A minibinder against a translation elongation factor-like protein

A phenylalanine stood out on the target's surface, at the end of a strand leading into a short loop. The target was a translation elongation factor-like protein from unclassified Elusimicrobiota, and its partner was a 64-residue minibinder with an N-terminal loop and two helices. All structures and outcomes described here were predicted by computation, and none was measured.

Target sequence: MTTKKDKNDANKKAGKPAGDLPRTPIADITPEQQIVGATFLGKVSHYFSHLHVFGVPLEAPLAVGDTIRVKGHTTDLTQKVEHMQVDHLSVQSAAPGETAAVQVADKVRPGDAVYKV

Starting binder: QYGNSFFDQPNPADEDMESMRQVYLEMEGSGKPFTERQRRFYEFLRRQIAAWKKRLRRRRAAAQ

Predicted structure:
Amino acid sequence: MTTKKDKNDANKKAGKPAGDLPRTPIADITPEQQIVGATFLGKVSHYFSHLHVFGVPLEAPLAVGDTIRVKGHTTDLTQKVEHMQVDHLSVQSAAPGETAAVQVADKVRPGDAVYKV
Amino acid sequence: QYGNSFFDQPNPADEDMESMRQVYLEMEGSGKPFTERQRRFYEFLRRQIAAWKKRLRRRRAAAQ
């Protein structure tokens, strides 16, 4: 369906925009839809710099083999989940409400957003 | 197959021990009942932090 413009126009509801202003992508899509094809997993809660691991309290399921994107103002990385743990034990999958410890190839920061892509 | 925890390393770096201490304090302050797995993890963190504080005291004494 290519009629998303109609919803967008109705949503703007308003002959308010003078179209030359810079536009943030956030204004044009809902928070859930701002990353196409991605599921929001949660935010980084801790980072262990010498272990190369971060923790994320999950809001959606995650499994070994999934691809994740970690995004913040200084962070943007995409990688496959090769190894993860819940409560000190290696697992193949983790459920919402669990905190996953995930090995990461580069630095992330607490508060960075994590998506399954 | 046992003991493959990210956190089960001899003498983890101080930065990582600080982060483990924060996890421990968050678990303690959560107010939620622990599952058996969570209780074991909490006790593991407690032991790791106690050992770390002992090492820090020894390092400070040796550095005088």
């Amino acid at each position: 369906m290519t009629t998303k413009k109609d919803k967008n126009d109705a949503n703007k509801k308003a002959g308010k925009p003078a179209g030359d202003l810079p536009r943030t992508p956030i204004a044009d899509i809902t928070p859930e839809q701002q990353i196409v094809g991605a599921t929001f997993l949660g935010k980084v809660s801790h980072y262990f710099s010498h272990l190369h691991v971060f923790g994320v309290p999950l809001e959606a399921p995650l499994a070994v083999g999934d691809t994740i994107r970690v995004k913040g103002h200084t962070t943007d990385l995409t990688q496959k989940v090769e190894h993860m743990q819940v409560d000190h034990l290696s697992v193949q999958s983790a459920a919402p409400g669990e905190t996953a410890a995930v090995q990461v190839a580069d630095k992330v920061r607490p508060g960075d957003a994590v998506y399954k892509v | 197959q046992y003991g493959n925890s990210f956190f089960d390393q001899p003498n983890p770096a101080d930065e990582d021990m600080e982060s483990m201490r924060q996890v421990y304090l968050e678990m303690e302050g959560s107010g939620k009942p622990f599952t058996e797995r969570q209780r074991r993890f909490y006790e593991f963190l407690r032991r790791q932090i106690a050992a770390w504080k002992k090492r820090l005291r020894r390092r400070r004494a040796a550095a005088q």

That phenylalanine, F48, belonged to one stretch of the site, running from H46 to V53. The rest came mainly from H83 through S90, with A101 and Q103. Each mutant of the binder was made from, and compared with, the current lead, initially the starting design.

The first mutant combined Q9H and M20Q. The binder's loop residue Q9 had rested on target L51, and M20, in helix 1, on target F48. Against the target, this form was predicted to perform worse than the current lead. Both contacts persisted. A polar amide may have suited the aromatic ring less than methionine did, though neither mutation was tested alone.

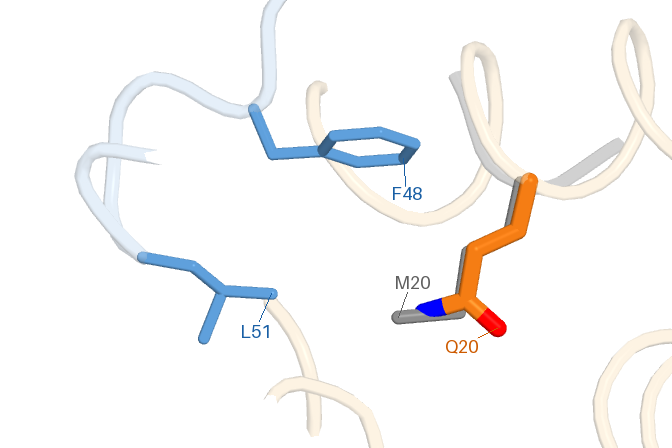
M20Q near target F48 and L51, with the old side chain gray, the new one orange and target residues blue. Here and below, any dashes link polar atoms that lie close in one sampled model; the description keeps to bonds found in a majority of the models.

E26R replaced a helix 1 glutamate that hydrogen-bonded to target H46. The mutant's affinity was estimated to be lower than that of the current lead. Arginine only grazed target S45, H46 and P57, so the lost hydrogen bond was the likely cost.

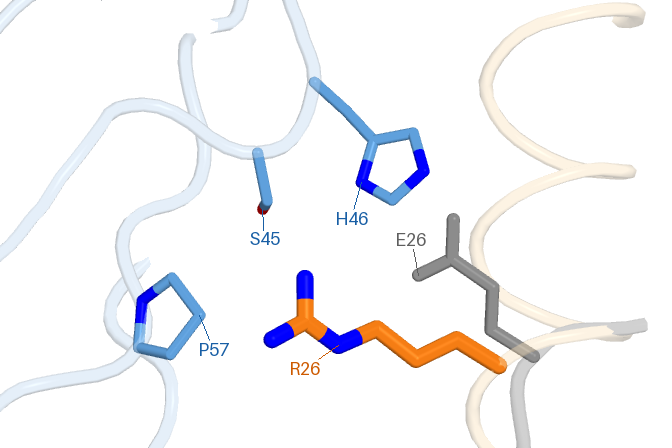
E26R beside target S45, H46 and P57.

E15N, E26L and R37N came together. In helix 1, E15 had hydrogen-bonded to target S49 and leaned on H50, while E26 bonded to H46. In helix 2, R37 had lain against target D87 and L89, forming salt bridges with D87 and E98. With these mutations in place, modelled binding was weaker. N15 hydrogen-bonded to S49 and H50, but L26 scarcely reached H46 and N37 kept only L89. The missing polar interactions plausibly shared the blame.

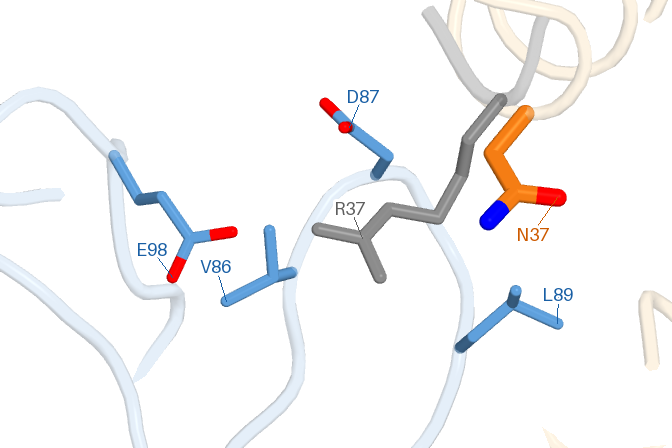
R37N with target V86, D87, L89 and E98.

D16N was paired with F41P. D16, in helix 1, had touched target F48, H50 and L51 and hydrogen-bonded to the backbone of S49, H50 and L51. F41, in helix 2, had rested on target D87 and H88. The pair was a large setback for predicted binding, and no reliable bound arrangement emerged. Asparagine may have held the loop backbone poorly, or proline may have distorted the helix.

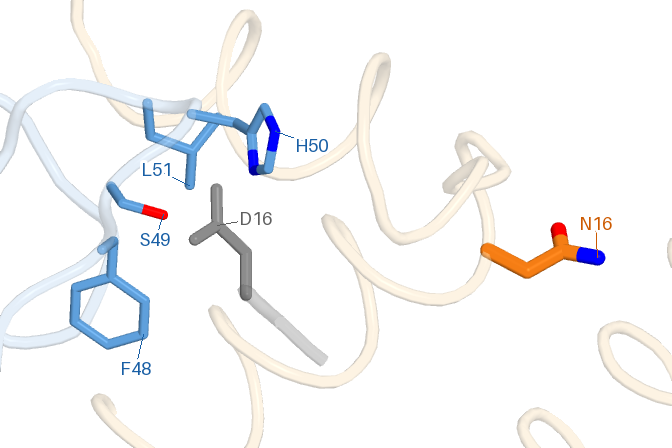
D16N laid onto the earlier design's pose, with target F48, S49, H50 and L51.

Another mutant carried E26R, F41Y and F44L, altering the partner of target H46 and two helix 2 rings that met target H88, with F41 also meeting D87. This form was computed to perform far worse than the current lead and could not be placed with confidence. E26R alone had cost less, suggesting that the helix 2 mutations added to the damage.

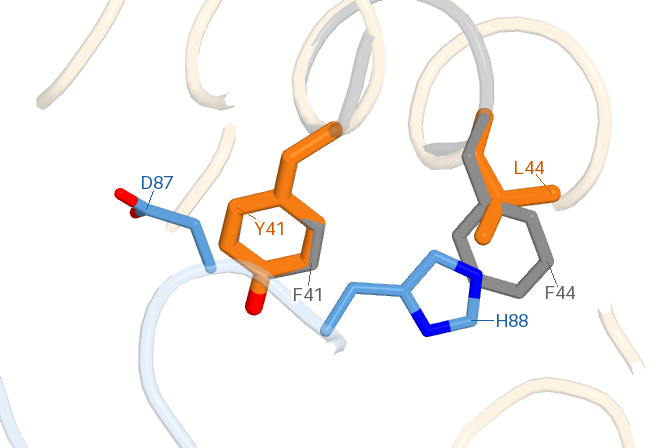
F41Y and F44L laid onto the earlier design's pose, with target D87 and H88.

F6Q was combined with E26L. From the binder's loop, F6 had nestled among target V53, H83, M84, Q85, A101 and Q103, its backbone hydrogen-bonded to Q85, while E26 bonded to target H46. Affinity was estimated to be far lower, and the binding geometry was uncertain. Losing so well surrounded a ring was probably costly, although E26L could have contributed.

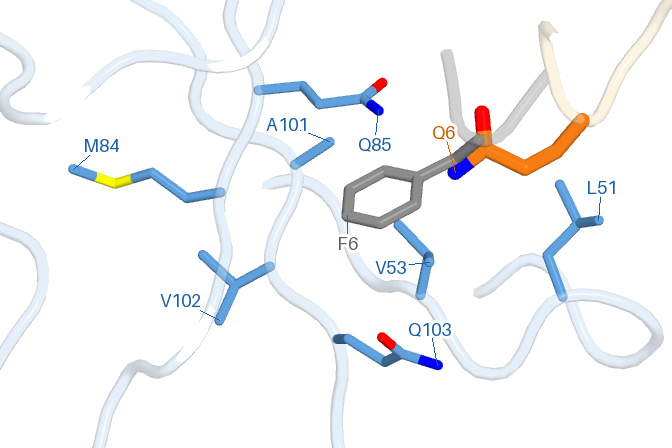
F6Q among target V53, M84, Q85, A101 and Q103.

E15S shortened the helix 1 residue that bonded to target S49 and leaned on H50. With it in place, predicted binding was about the same, and the current lead was retained. Serine hydrogen-bonded to H50 instead, perhaps an even exchange.

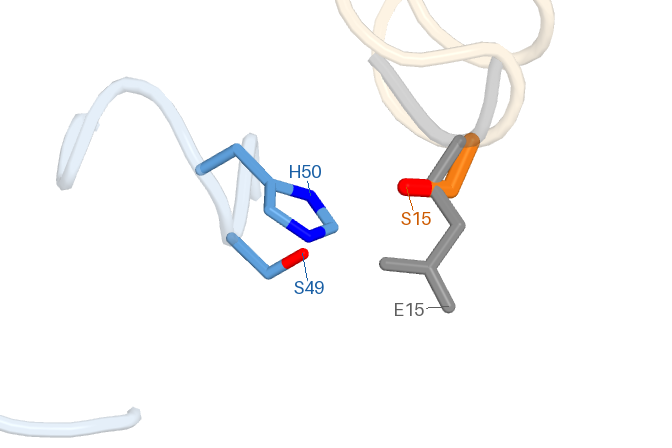
E15S beside target S49 and H50.

N4R, F7Y and F41M followed as a group. In the binder's loop, N4 had made a backbone hydrogen bond to target Q85, and F7 had contacted target F48, L51 and A101. F41 had met target D87 and H88. The combination was a severe setback for modelled binding, leaving no dependable complex. A hydroxyl may have been unwelcome in the nonpolar surroundings of F7, but the effects could not be separated.

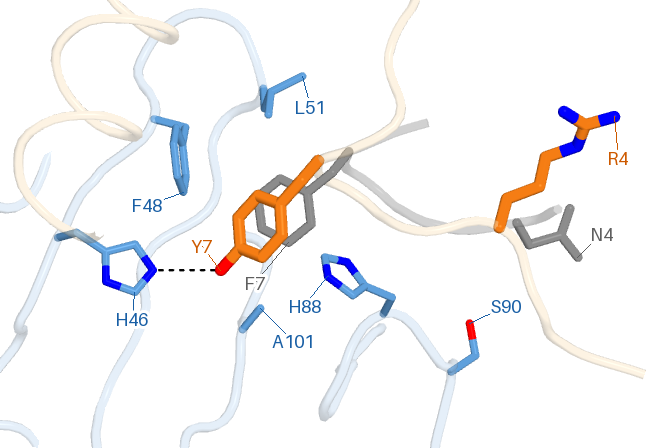
F7Y and N4R with target H46, F48, L51, H88, S90 and A101.

Q22R changed a helix 1 residue that just brushed target H46. This form was expected to perform on a par with the current lead and was not kept. Arginine made equally little contact, consistent with a position at the margin of the interface.

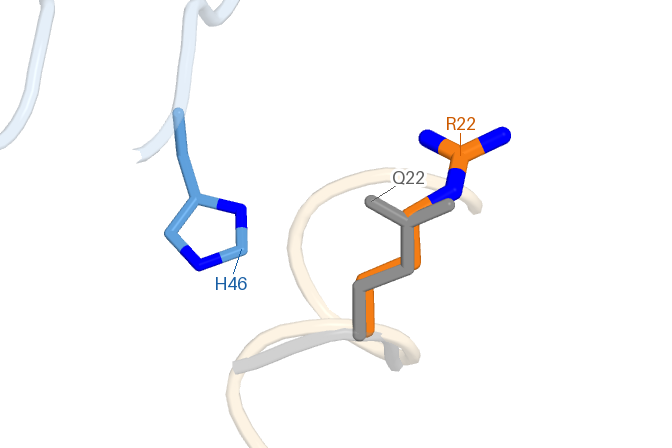
Q22R near target H46.

S5T, F6Y and F7Y altered consecutive loop residues. S5 had touched and hydrogen-bonded to target H88, F6 had occupied the patch around target V53 and A101, and F7 had met target F48, L51 and A101. Estimated affinity was far lower than that of the current lead. T5 left H88 and merely skimmed Q85. Y6 gained hydrogen bonds to H83 but lost the backbone bond to Q85, and Y7 lay against F48 and H88. The salt bridge from binder R37 to target E98 also vanished. The added hydroxyls may have unseated the loop, though S5T could also have played a part.

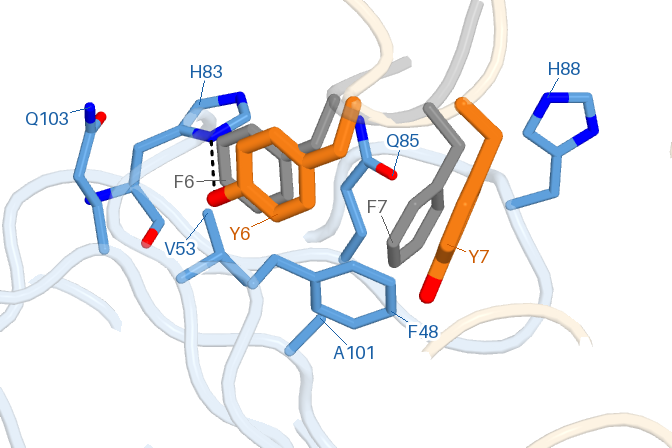
F6Y and F7Y with target F48, V53, H83, Q85, H88, A101 and Q103.

F41I exchanged the helix 2 ring lying on target D87 and H88 for a branched aliphatic group. With F41I in place, predicted binding was stronger, and this mutant became the current lead. Isoleucine kept both contacts, and binder F7 now reached H88, although the S5 hydrogen bond to H88 and the R37 salt bridge to E98 were lost. The smaller side chain may have let the binder settle better around H88.

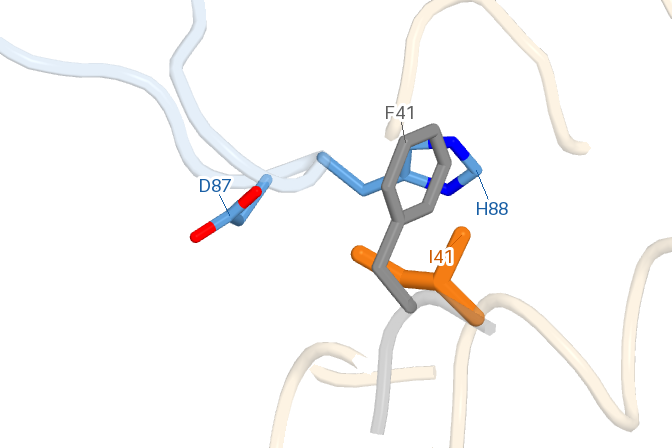
F41I against target D87 and H88.

A13L enlarged a loop alanine that sat against target H50. Introduced into this binder, it was a major setback for computed binding. No trustworthy placement was found, possibly because leucine could not fit where a methyl group had.

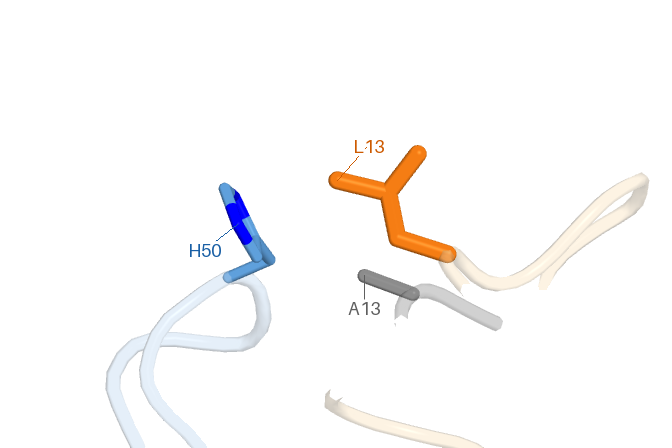
A13L beside target H50.

F6V, A13L and E26D together changed the residues facing the target's V53 patch, H50 and H46, respectively. This form was predicted to perform far worse, with no well-defined complex. Because A13L alone had done likewise, the result said little about the other two mutations.

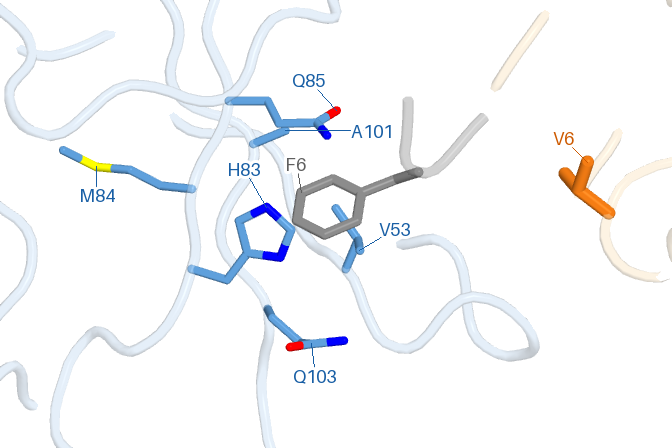
F6V laid onto the earlier design's pose, with target V53, H83, M84, Q85, A101 and Q103.

S19T arrived with R40H and A61L. S19, in helix 1, had hydrogen-bonded to the backbone of target Y47 and touched F48, whereas R40 and A61, in helix 2, made no lasting contact. Affinity was estimated to be higher, and all three mutations were carried forward. T19 gave up the hydrogen bond and lay against both H46 and F48, while H40 and L61 remained unengaged. The added methyl group offered a plausible explanation, but its effect was not isolated.

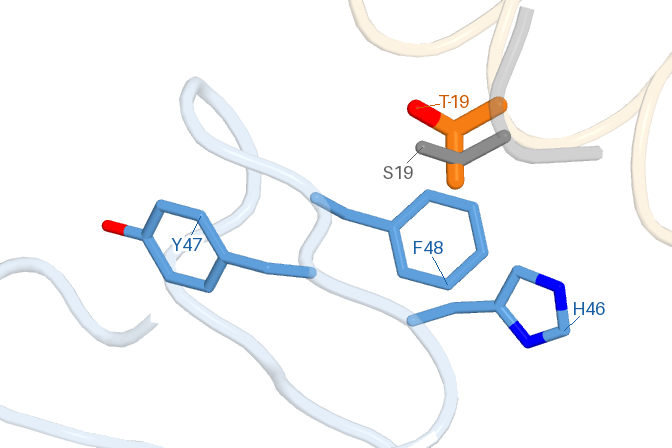
S19T with target H46, Y47 and F48.

D8N and I41V changed a loop residue with no persistent target contact and the helix 2 residue on target D87 and H88. With both in place, modelled binding was stronger, making this the current lead. N8 stayed unengaged, V41 kept the same partners, and binder Y2 gained contact with H88. Further trimming near H88 may have helped, as might removing a negative charge from the loop.

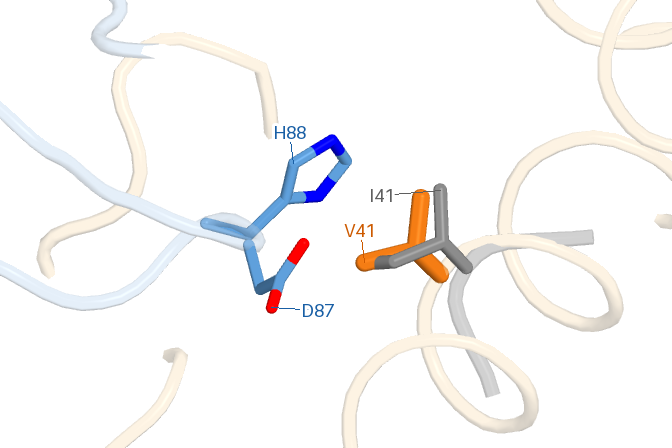
I41V against target D87 and H88.

R37A truncated the helix 2 arginine, which still rested on target D87 and L89. It was a neutral change for predicted binding and was not adopted. Alanine touched only D87, and binder Y2 lost H88, suggesting that neither forfeited contact was essential.

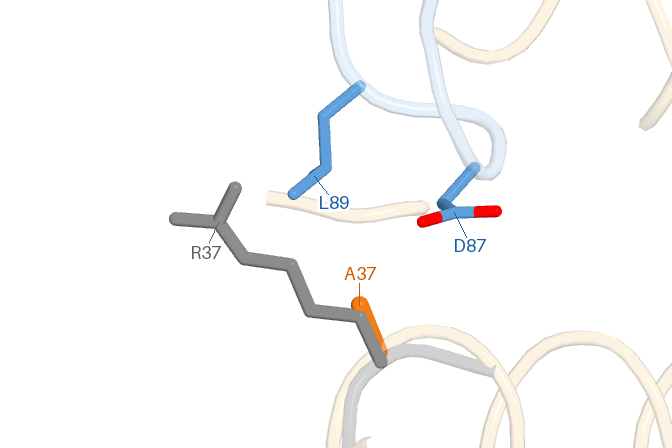
R37A near target D87 and L89.

D16T replaced the helix 1 aspartate that touched target F48 and H50 and bonded to the backbone of S49, H50 and L51. This form was computed to perform far worse than the current lead, and no convincing bound structure remained. Like the mutant containing D16N, it suggested that the target loop needed a carboxylate to accept hydrogen bonds from its backbone amides.

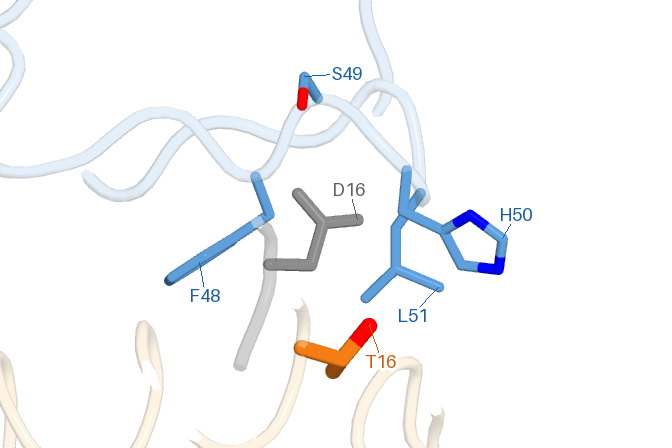
D16T with target F48, S49, H50 and L51.

T19I removed the hydroxyl from the helix 1 residue lying on target H46 and F48. Affinity was estimated to be close to that of the current lead, so threonine stayed. Isoleucine made the same contacts, implying that packing mattered more here than hydrogen bonding.

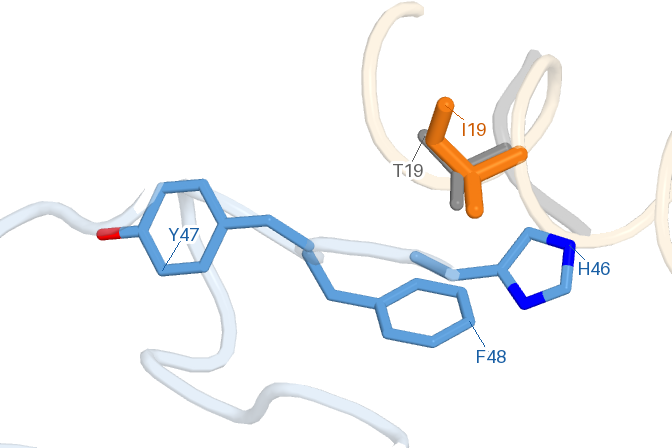
T19I with target H46, Y47 and F48.

The best design overall carried D8N, S19T, R40H, F41V and A61L relative to the start. It was predicted to bind far better than the starting design, through a confidently modelled interface.

Final binder: QYGNSFFNQPNPADEDMETMRQVYLEMEGSGKPFTERQRHVYEFLRRQIAAWKKRLRRRRLAAQ

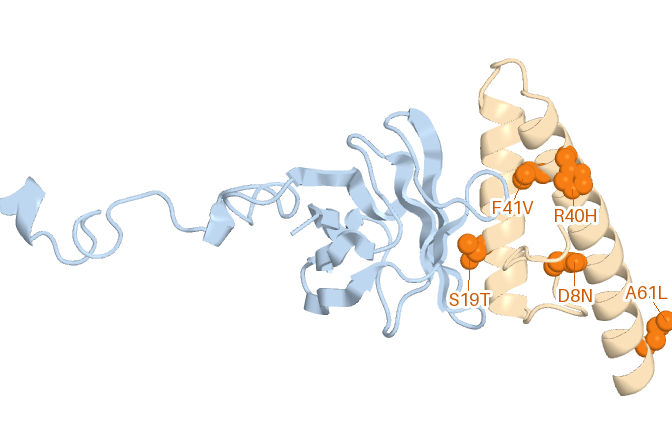
The final complex, with the target pale blue, the binder pale orange and side chains that differ from the start as orange spheres.

Against this target, the predictions favored a binder with aspartate at position 16 to hold the backbone of the target's S49 to L51 loop, a small residue at 13 beside target H50, and glutamate at 26 for target H46. They favored a compact branched side chain at 41, against target D87 and H88, and accepted threonine or isoleucine at 19, over target H46 and F48. Phenylalanines at 6 and 7 and methionine at 20 appeared best left to cover the nonpolar surface of target F48, L51, V53 and A101, although that evidence came only from combined mutations. Binder positions 15, 22 and 37 each tolerated a substitution. The changes to avoid, by these predictions, were loss of the carboxylate at 16, bulk at 13, arginine at 26 and, less certainly, polar groups at 6, 7 and 20.